# Mutating a nanobody against a Micromonospora anti-sigma factor antagonist

The surface this nanobody covers on the Micromonospora anti-sigma factor antagonist runs from the end of a helix, across neighbouring loops and onto several strands. It mixes exposed backbone, charged side chains and small hydrophobic patches. All structures and mutational effects here come from computational prediction, not measurement.

Target sequence: MGQHSDRFHVEITVGDQVVDVRAVGEIDIATVGSFRAALWAAPARPLLRLDLSGVRVLSAAAVRTLIAAHLRVRARGGELVLVDPDPVVARVLRAAGLHRVLPVRQSATVATAGVTELVPA

Starting nanobody: EVQLVESGGGLVQAGGSLRLSCAASGFTIDDKYTYWYRQAPGKEREWVAAIRPDGSTNYADSVKGRFTISRDNSKNTVYLQMNSLKPEDTAVYYCNVAKFEDYVIYESYWGQGTQVTVSS

A model of the two together, with the target as the first chain:
Amino acid sequence: MGQHSDRFHVEITVGDQVVDVRAVGEIDIATVGSFRAALWAAPARPLLRLDLSGVRVLSAAAVRTLIAAHLRVRARGGELVLVDPDPVVARVLRAAGLHRVLPVRQSATVATAGVTELVPA
Amino acid sequence: EVQLVESGGGLVQAGGSLRLSCAASGFTIDDKYTYWYRQAPGKEREWVAAIRPDGSTNYADSVKGRFTISRDNSKNTVYLQMNSLKPEDTAVYYCNVAKFEDYVIYESYWGQGTQVTVSS
Repeated sequence: MGQHSDRFHVEITVGDQVVDVRAVGEIDIATVGSFRAALWAAPARPLLRLDLSGVRVLSAAAVRTLIAAHLRVRARGGELVLVDPDPVVARVLRAAGLHRVLPVRQSATVATAGVTELVPA
Repeated sequence: EVQLVESGGGLVQAGGSLRLSCAASGFTIDDKYTYWYRQAPGKEREWVAAIRPDGSTNYADSVKGRFTISRDNSKNTVYLQMNSLKPEDTAVYYCNVAKFEDYVIYESYWGQGTQVTVSS
């Protein structure tokens, strides 16, 4: 179930192995509570895939939320991966050192095998 | 043939213990993540415990301190030791084994489940 607002919303898709969370808009002091609530609502699965391709703003509060989410996902036996940040958001993640704590990847499709491959950002 | 079989379930009184087994054939478990899930009638499947390739373990809050997941690579089997069982632990317990490479799931296997019933 996604949250909706003019500035920010989240879409969650729950699979047997993967929870896909797609965040869209600005994640700042006014919206980070909704972002955290959506991440915490995700059931435990081996992989939580957070799609950042629709995120335009990633604040310091959002970075702290991502660190907390990483620890929570690992405490539940899973792995958190950040997927498809645009260059501005990727720079924020790198400046915060988050790329050394969390995997950050770009989507790619391997045509010969039909397997979606994630590549380093 | 690839197969994952849970066993060890049964009927037990509250406060009792059971040891579940998840035996793999056709693949090895030592480099894979293993998860135990459970599903009570009319409820969604919930995560219970996990063991990573490096041997580190994690537990749901509802079972922490009572359940222990372990792996015996020589028997290609993962165990769930369940102590101090409560009626709320009644469920079908499922074993899931998954291999990740670079955060893509390449292998995923599920057992058919084993029933655990805890009477008061």

In the starting model, the binder's Tyr35, Trp47, Arg52 and Asn58 gather around target residues Arg74 to Gly78, where the helix gives way to a loop. The binder's Tyr33 and Arg52 share target Glu79, while CDR3 lies over the strands. Each mutant is built on and compared with the baseline, the best design so far. Residues belong to the binder unless marked as the target's.

## Arg52Tyr and Asp102Trp

With tyrosine in place of Arg52 and tryptophan in place of Asp102, predicted recognition of the target is far poorer. Both mutations remove salt bridges, from Arg52 to target Glu79 and from Asp102 to target Arg105. That may explain the loss, but the mutant cannot be placed reliably, so its new contacts are unknown.

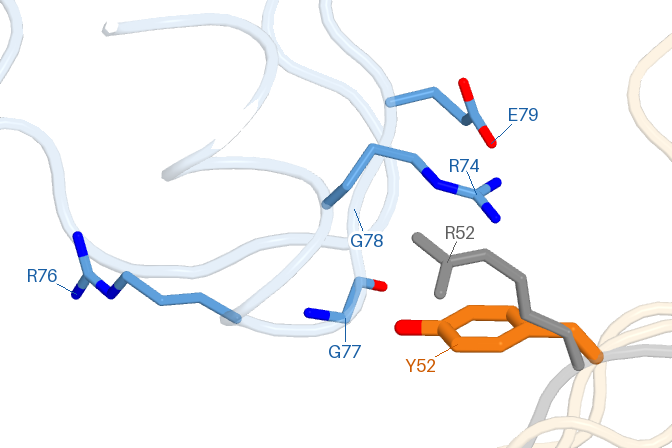
Tyrosine in place of Arg52 near target Arg74 and Glu79, with the old side chain gray, the new one orange and target residues blue. Throughout, dashed lines are the polar contacts of just the one model drawn; only those that persist from model to model count as bonds in the text.

## Tyr35Met and Arg52Asp

Methionine in place of Tyr35 and aspartate in place of Arg52 are expected to leave the binder far less able to bind. No dependable complex emerges. Methionine cannot reproduce the hydrogen bond from Tyr35, in CDR1, to the backbone of target Gly77, and aspartate would bring negative charge toward target Glu79.

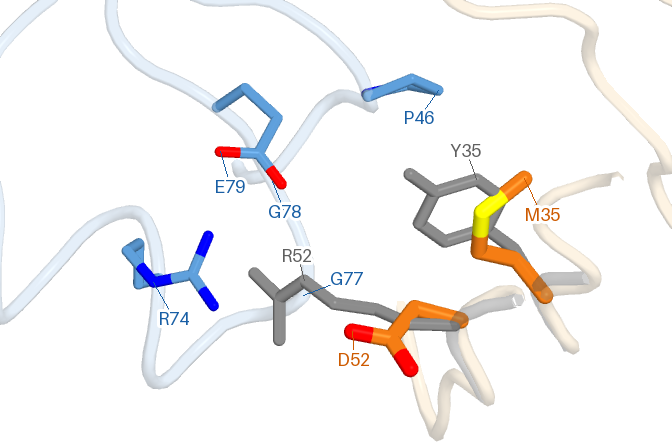
Asp52 and Met35 laid onto the baseline pose, near target Pro46, Gly77 and Glu79.

## Tyr35Met and Arg52Leu

With methionine again in place of Tyr35, and leucine in place of Arg52, modelled binding appears greatly diminished. The binder's placement is again uncertain. Leucine avoids charge repulsion, but offers neither the salt bridge nor this CDR2 arginine's hydrogen bonds to the backbone of target Arg74 and Gly78.

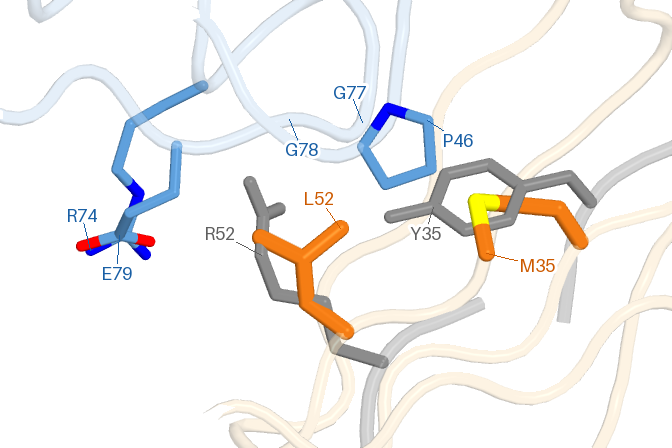
Leucine in place of Arg52 and methionine in place of Tyr35, near target Arg74, Gly77 and Glu79.

## Tyr33Lys and Val104Arg

For lysine in place of Tyr33 and arginine in place of Val104, the prediction is sharply reduced binding. In the baseline, Tyr33 hydrogen-bonds to target Glu79 and Val104 rests against target Leu118. The mutant has no trustworthy pose, though extra positive charge plausibly suits this arginine-rich surface poorly.

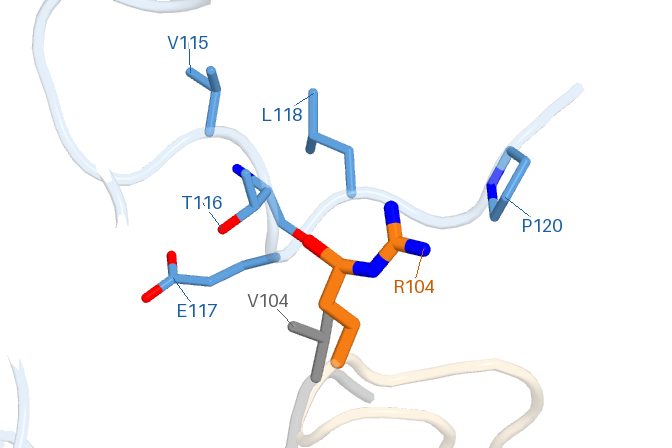
Arginine in place of Val104, near target Glu117 and Leu118.

## Asp102Asn and Ser108Ala

Carrying asparagine in place of Asp102 and alanine in place of Ser108, the binder is predicted to bind better than the baseline. The salt bridge to target Arg105 becomes a hydrogen bond, and Ala108 stays against target Gln17 without serine's hydrogen bond. Asn58 also gains contact with target Arg76. Neither the charge nor the hydroxyl seems necessary, although the contacts do not clearly explain the gain. Both CDR3 mutations carry forward.

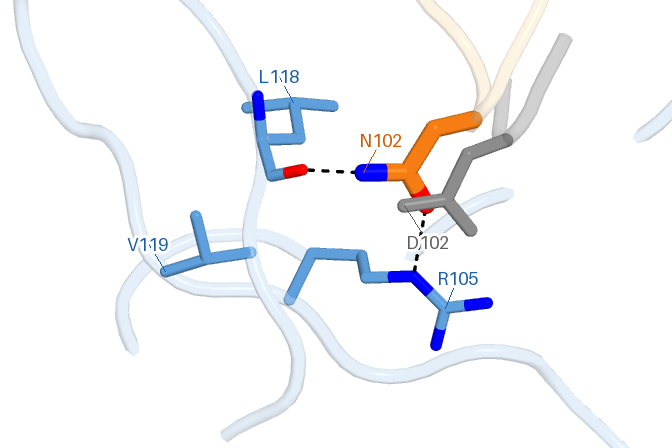
Asparagine in place of Asp102, near target Arg105 and Leu118.

## Tyr35Gly, Ala50Ser, Tyr103Asn and Ile105Ser

With glycine in place of Tyr35, asparagine in place of Tyr103 and serine in place of both Ala50 and Ile105, predicted recognition is far poorer. Gly35 loses the tyrosine's hydrogen bonds to target backbone, Ser105 leaves target Gln17 and Val18, and position 50 remains peripheral. Tyr103 covers target Leu47, Val81, Pro103 and Arg105, whereas Asn103 keeps only the proline. The binder shifts, probably because so much packing is removed.

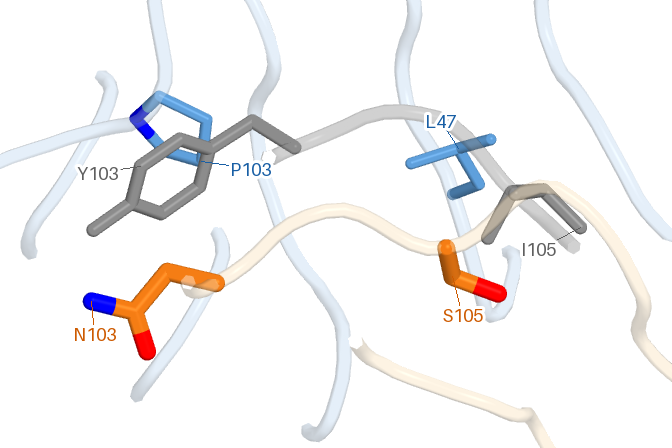
Asn103 and Ser105 near target Leu47 and Pro103, with the old binder laid onto the new pose.

## Tyr33Arg and Asn102Tyr

Arginine in place of Tyr33 and tyrosine in place of Asn102 are expected to leave the binder much less able to bind. The original residues hydrogen-bond to target Glu79 and Arg105, respectively. Arginine could in principle pair with that glutamate, but no reliable structure supports the idea.

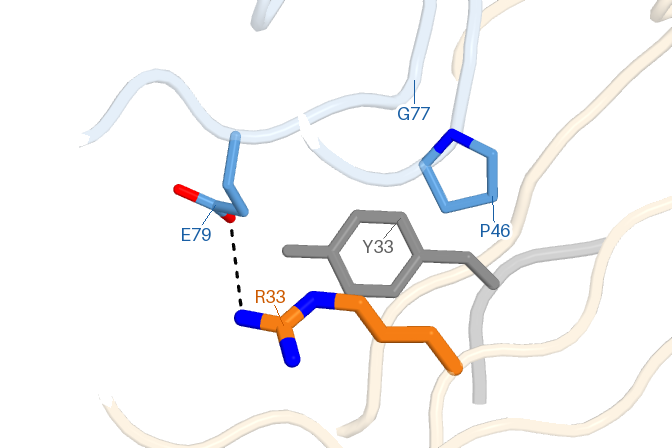
Arginine in place of Tyr33, near target Pro46 and Glu79.

## Tyr35Leu and Asn96His

With leucine in place of Tyr35 and histidine in place of Asn96, computed binding appears greatly diminished. Leu35 still touches target Pro46, and His96 makes firmer contact with target Gln17. However, the tyrosine's hydrogen bonds to the backbone of target Arg45, Arg76, Gly77 and Gly78 vanish, suggesting that hydrophobic contact alone is insufficient at position 35.

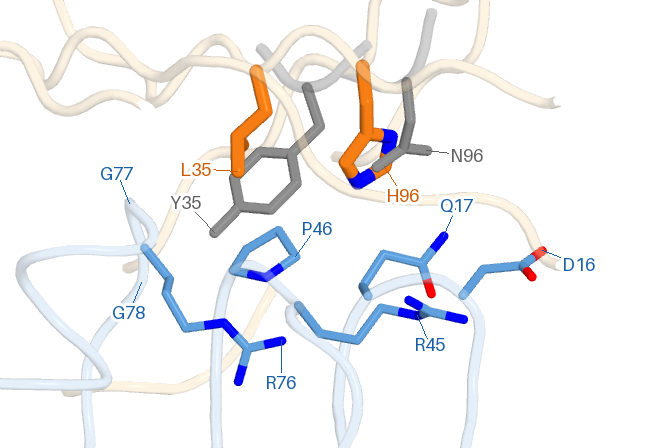
The Leu35 and His96 mutations, near target Gln17, Pro46 and Gly77.

## Tyr33Trp and Ala108Pro

For tryptophan in place of Tyr33 and proline in place of Ala108, the predicted effect is a large reduction in binding. Trp33 lies against target Glu79 without the former hydrogen bond, while Pro108 still meets target Gln17. Asn96 gains a hydrogen bond to that glutamine, but Arg52 and Asn58 lose some packing around the helix end. The larger ring may disturb its neighbours, though proline could also strain CDR3.

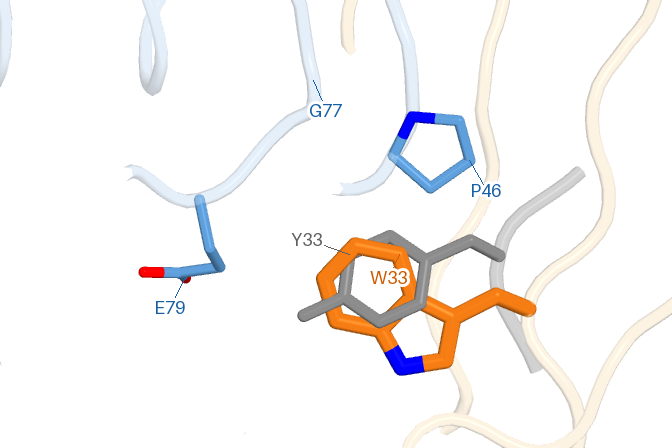
Tryptophan in place of Tyr33, near target Pro46 and Glu79.

## Asn58Gln and Tyr103His

Carrying glutamine in place of Asn58 and histidine in place of Tyr103, the binder is predicted to bind far worse than the baseline. Its position on the target is unresolved. The longer glutamine may spoil Asn58's hydrogen bond to the backbone of target Ala75, and histidine offers less hydrophobic surface to target Leu47 and Val81.

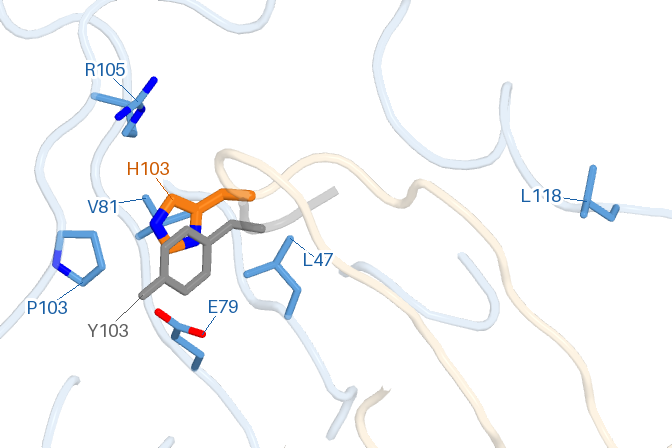
Histidine in place of Tyr103, near target Leu47, Val81 and Pro103.

## Arg52Asn and Val104Glu

With asparagine in place of Arg52 and glutamate in place of Val104, predicted recognition is much poorer. Without a credible pose, the reasons are conjecture: asparagine lacks the charge and reach to bridge to target Glu79, and glutamate puts a charge where valine meets target Leu118.

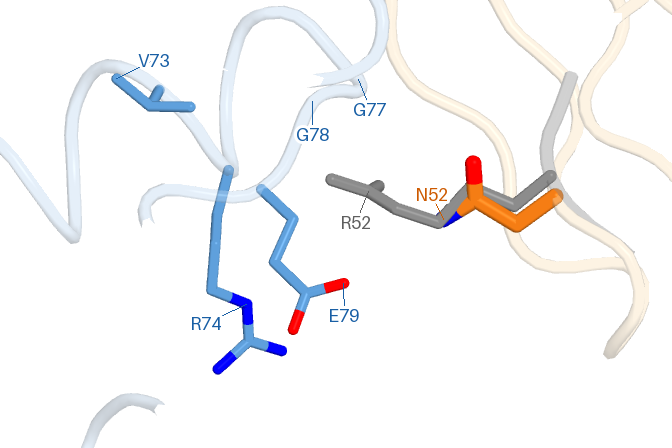
Asparagine in place of Arg52, near target Arg74, Gly78 and Glu79.

## Thr28Ser and Asn102Gly

Serine in place of Thr28 and glycine in place of Asn102 are expected to leave the binder less able to bind. Position 28 makes no lasting contact either way. Gly102 loses the hydrogen bond to target Arg105, and neighbouring Tyr103 trades target Leu47 and Pro103 for target Arg49 and Ser107, perhaps because glycine loosens the loop.

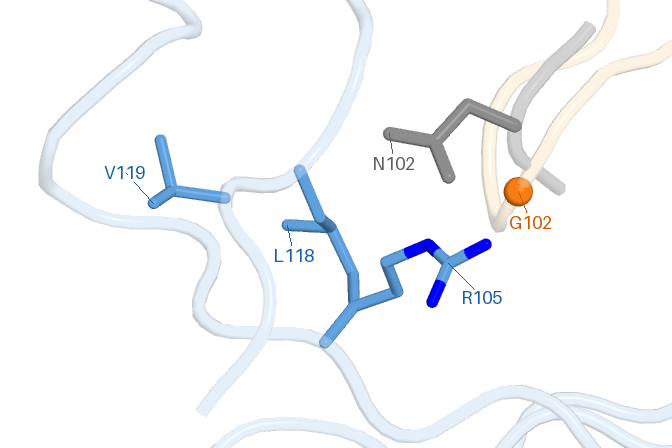
Glycine in place of Asn102, near target Arg105 and Leu118.

## Phe100Ile and Glu101Ser

With isoleucine in place of Phe100 and serine in place of Glu101, modelled binding appears enhanced. Ile100 keeps the phenylalanine's contact with target Pro46 but gives up target Glu79, while neither residue at 101 steadily engages the target. Ile105 now reaches target Leu47, so CDR3 may settle more comfortably. Both mutations join the baseline.

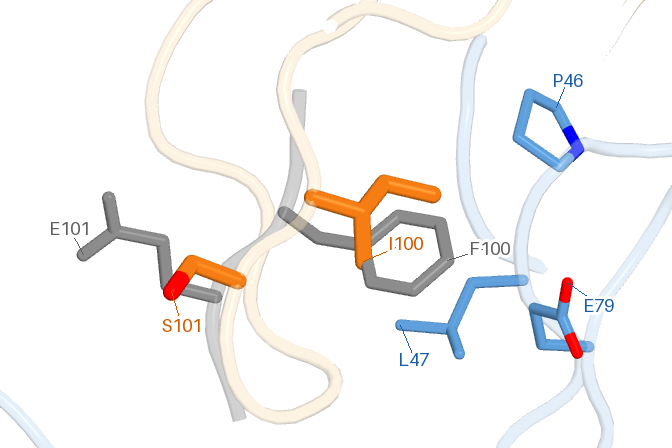
The Ile100 and Ser101 mutations, with target Pro46, Leu47 and Glu79.

## Ala98Tyr and Asn102Lys

For tyrosine in place of Ala98 and lysine in place of Asn102, the prediction is reduced binding. Baseline Asn102 hydrogen-bonds to target Arg105 and the backbone of target Leu118; lysine does neither and may be repelled by the arginine. Tyr98 reaches target Pro46, whereas alanine only grazes target Gln17, but Tyr35 loses its bonds to target Gly77 and Gly78.

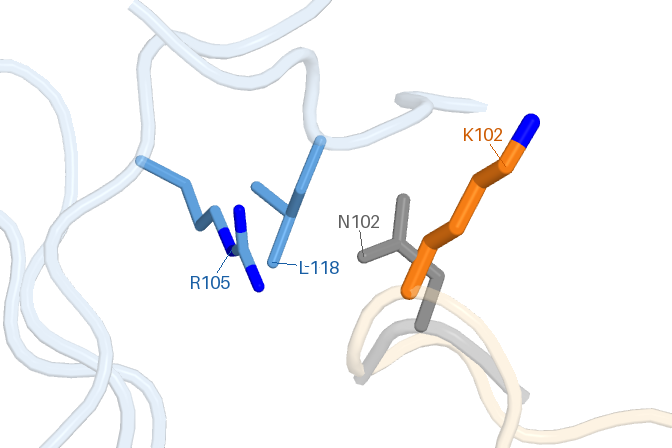
Lysine in place of Asn102, near target Arg105 and Leu118.

## Tyr33Val, Tyr35Gln, Ala50Gly and Tyr103Ile

Carrying valine in place of Tyr33, glutamine in place of Tyr35, glycine in place of Ala50 and isoleucine in place of Tyr103, the binder is predicted to bind far worse than the baseline. No convincing docked arrangement remains. Ala50 is marginal, so the likelier cause is losing the tyrosines that engage target Glu79, the loop backbone and the hydrophobic patch.

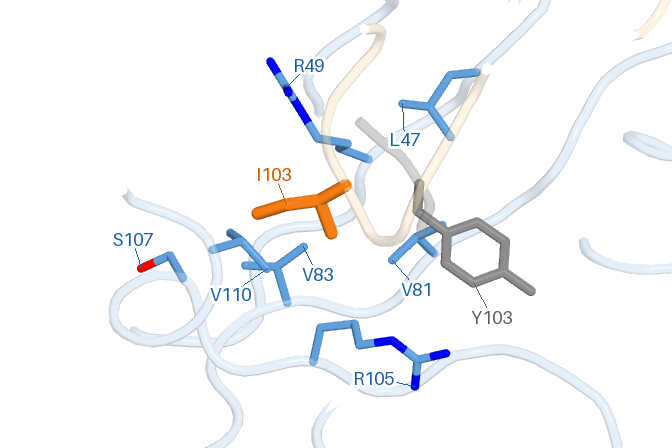
Isoleucine in place of Tyr103, near target Leu47, Val81 and Arg105.

## Lys32Tyr, Tyr103Phe, Val104Ile and Ile105Val

With tyrosine in place of Lys32, phenylalanine in place of Tyr103, isoleucine in place of Val104 and valine in place of Ile105, predicted recognition is better. Phe103 keeps the tyrosine's packing partners, suggesting the hydroxyl is dispensable. Ile104 stays on target Leu118, Val105 keeps target Gln17 but releases target Val18 and Leu47, and position 32 still has no steady partner. Tyr35 gains contact with target Ala44, and Ala98 with target Gln17. No single mutation can be credited, and all four carry forward.

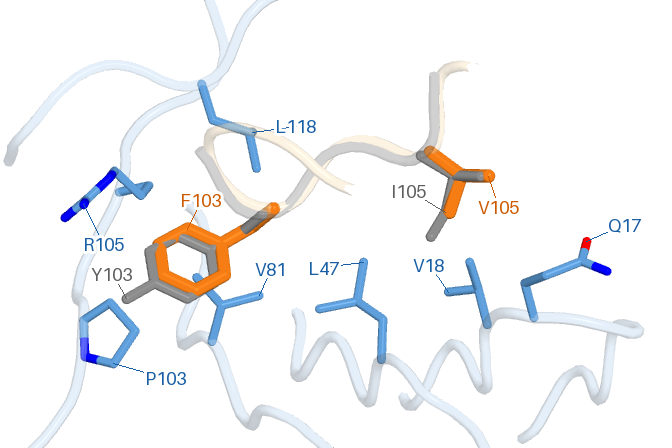
The Phe103 and Val105 mutations, near target Gln17, Leu47 and Val81.

## Asn58Val and Phe103Asn

Valine in place of Asn58 and asparagine in place of Phe103 are expected to leave the binder far less able to bind. Val58 still touches target Ala75 but loses the hydrogen bond to its backbone. Asn103 gains a hydrogen bond to target Arg105 while surrendering contact with target Leu47 and Glu79, apparently too little compensation for the combined losses.

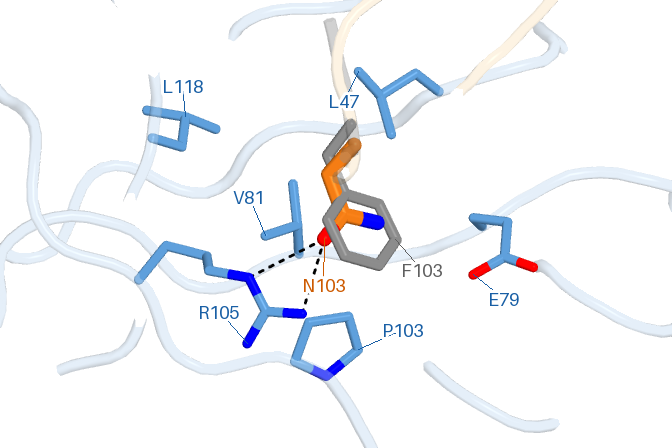
Asparagine in place of Phe103, near target Leu47, Val81 and Arg105.

## Tyr35Ser and Phe103Thr

With serine in place of Tyr35 and threonine in place of Phe103, computed binding appears greatly diminished. Serine has a hydroxyl but seems too short to reach the target backbone, and Thr103 retains only target Val81 from the ring's footprint. Trp47 gains contacts around the helix end as Asn58 loses them.

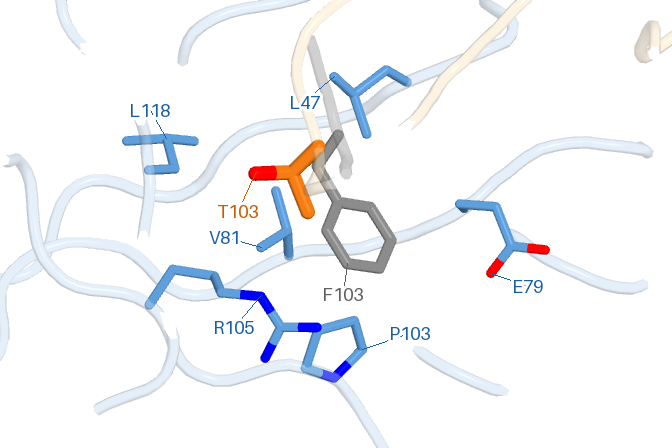
Threonine in place of Phe103, near target Leu47, Val81 and Pro103.

## The resulting design

The best design, predicted to bind far better than the start, carries Tyr32, Ile100, Ser101, Asn102, Phe103, Ile104, Val105 and Ala108.

Final sequence: EVQLVESGGGLVQAGGSLRLSCAASGFTIDDYYTYWYRQAPGKEREWVAAIRPDGSTNYADSVKGRFTISRDNSKNTVYLQMNSLKPEDTAVYYCNVAKISNFIVYEAYWGQGTQVTVSS

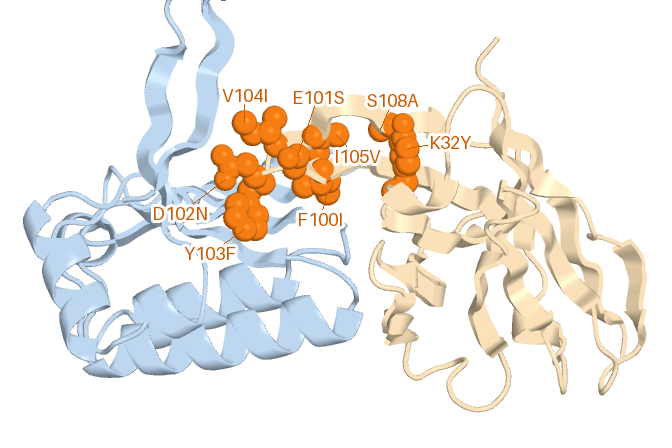
The final complex, with the target pale blue, the binder pale orange and side chains that differ from the start as orange spheres.

## What this target wants from a binder

Around the helix end, the predictions favor polar groups at the right reach: Tyr35 and Asn58 for exposed target backbone, Tyr33 for target Glu79, and Arg52 for both. The framework also contributes, though untested by mutation, with Trp47 against target Ala44 and Arg76, and the binder's Arg45 and Trp110 engaging target Asp16.

Over the strands, they favor phenylalanine or tyrosine at 103, covering target Leu47, Val81 and Pro103. Beside it, they favor a compact hydrogen-bonding residue such as Asn102 for target Arg105, and aliphatic side chains at 100, 104 and 105 for target Pro46, Leu118 and Gln17, respectively.

The predictions disfavor replacing Tyr33, Tyr35, Arg52 or Asn58, putting smaller or more polar residues at 103, charging position 104, or placing glycine, lysine or a large aromatic at 102. Since every mutant combines changes, these preferences remain inferences about individual positions.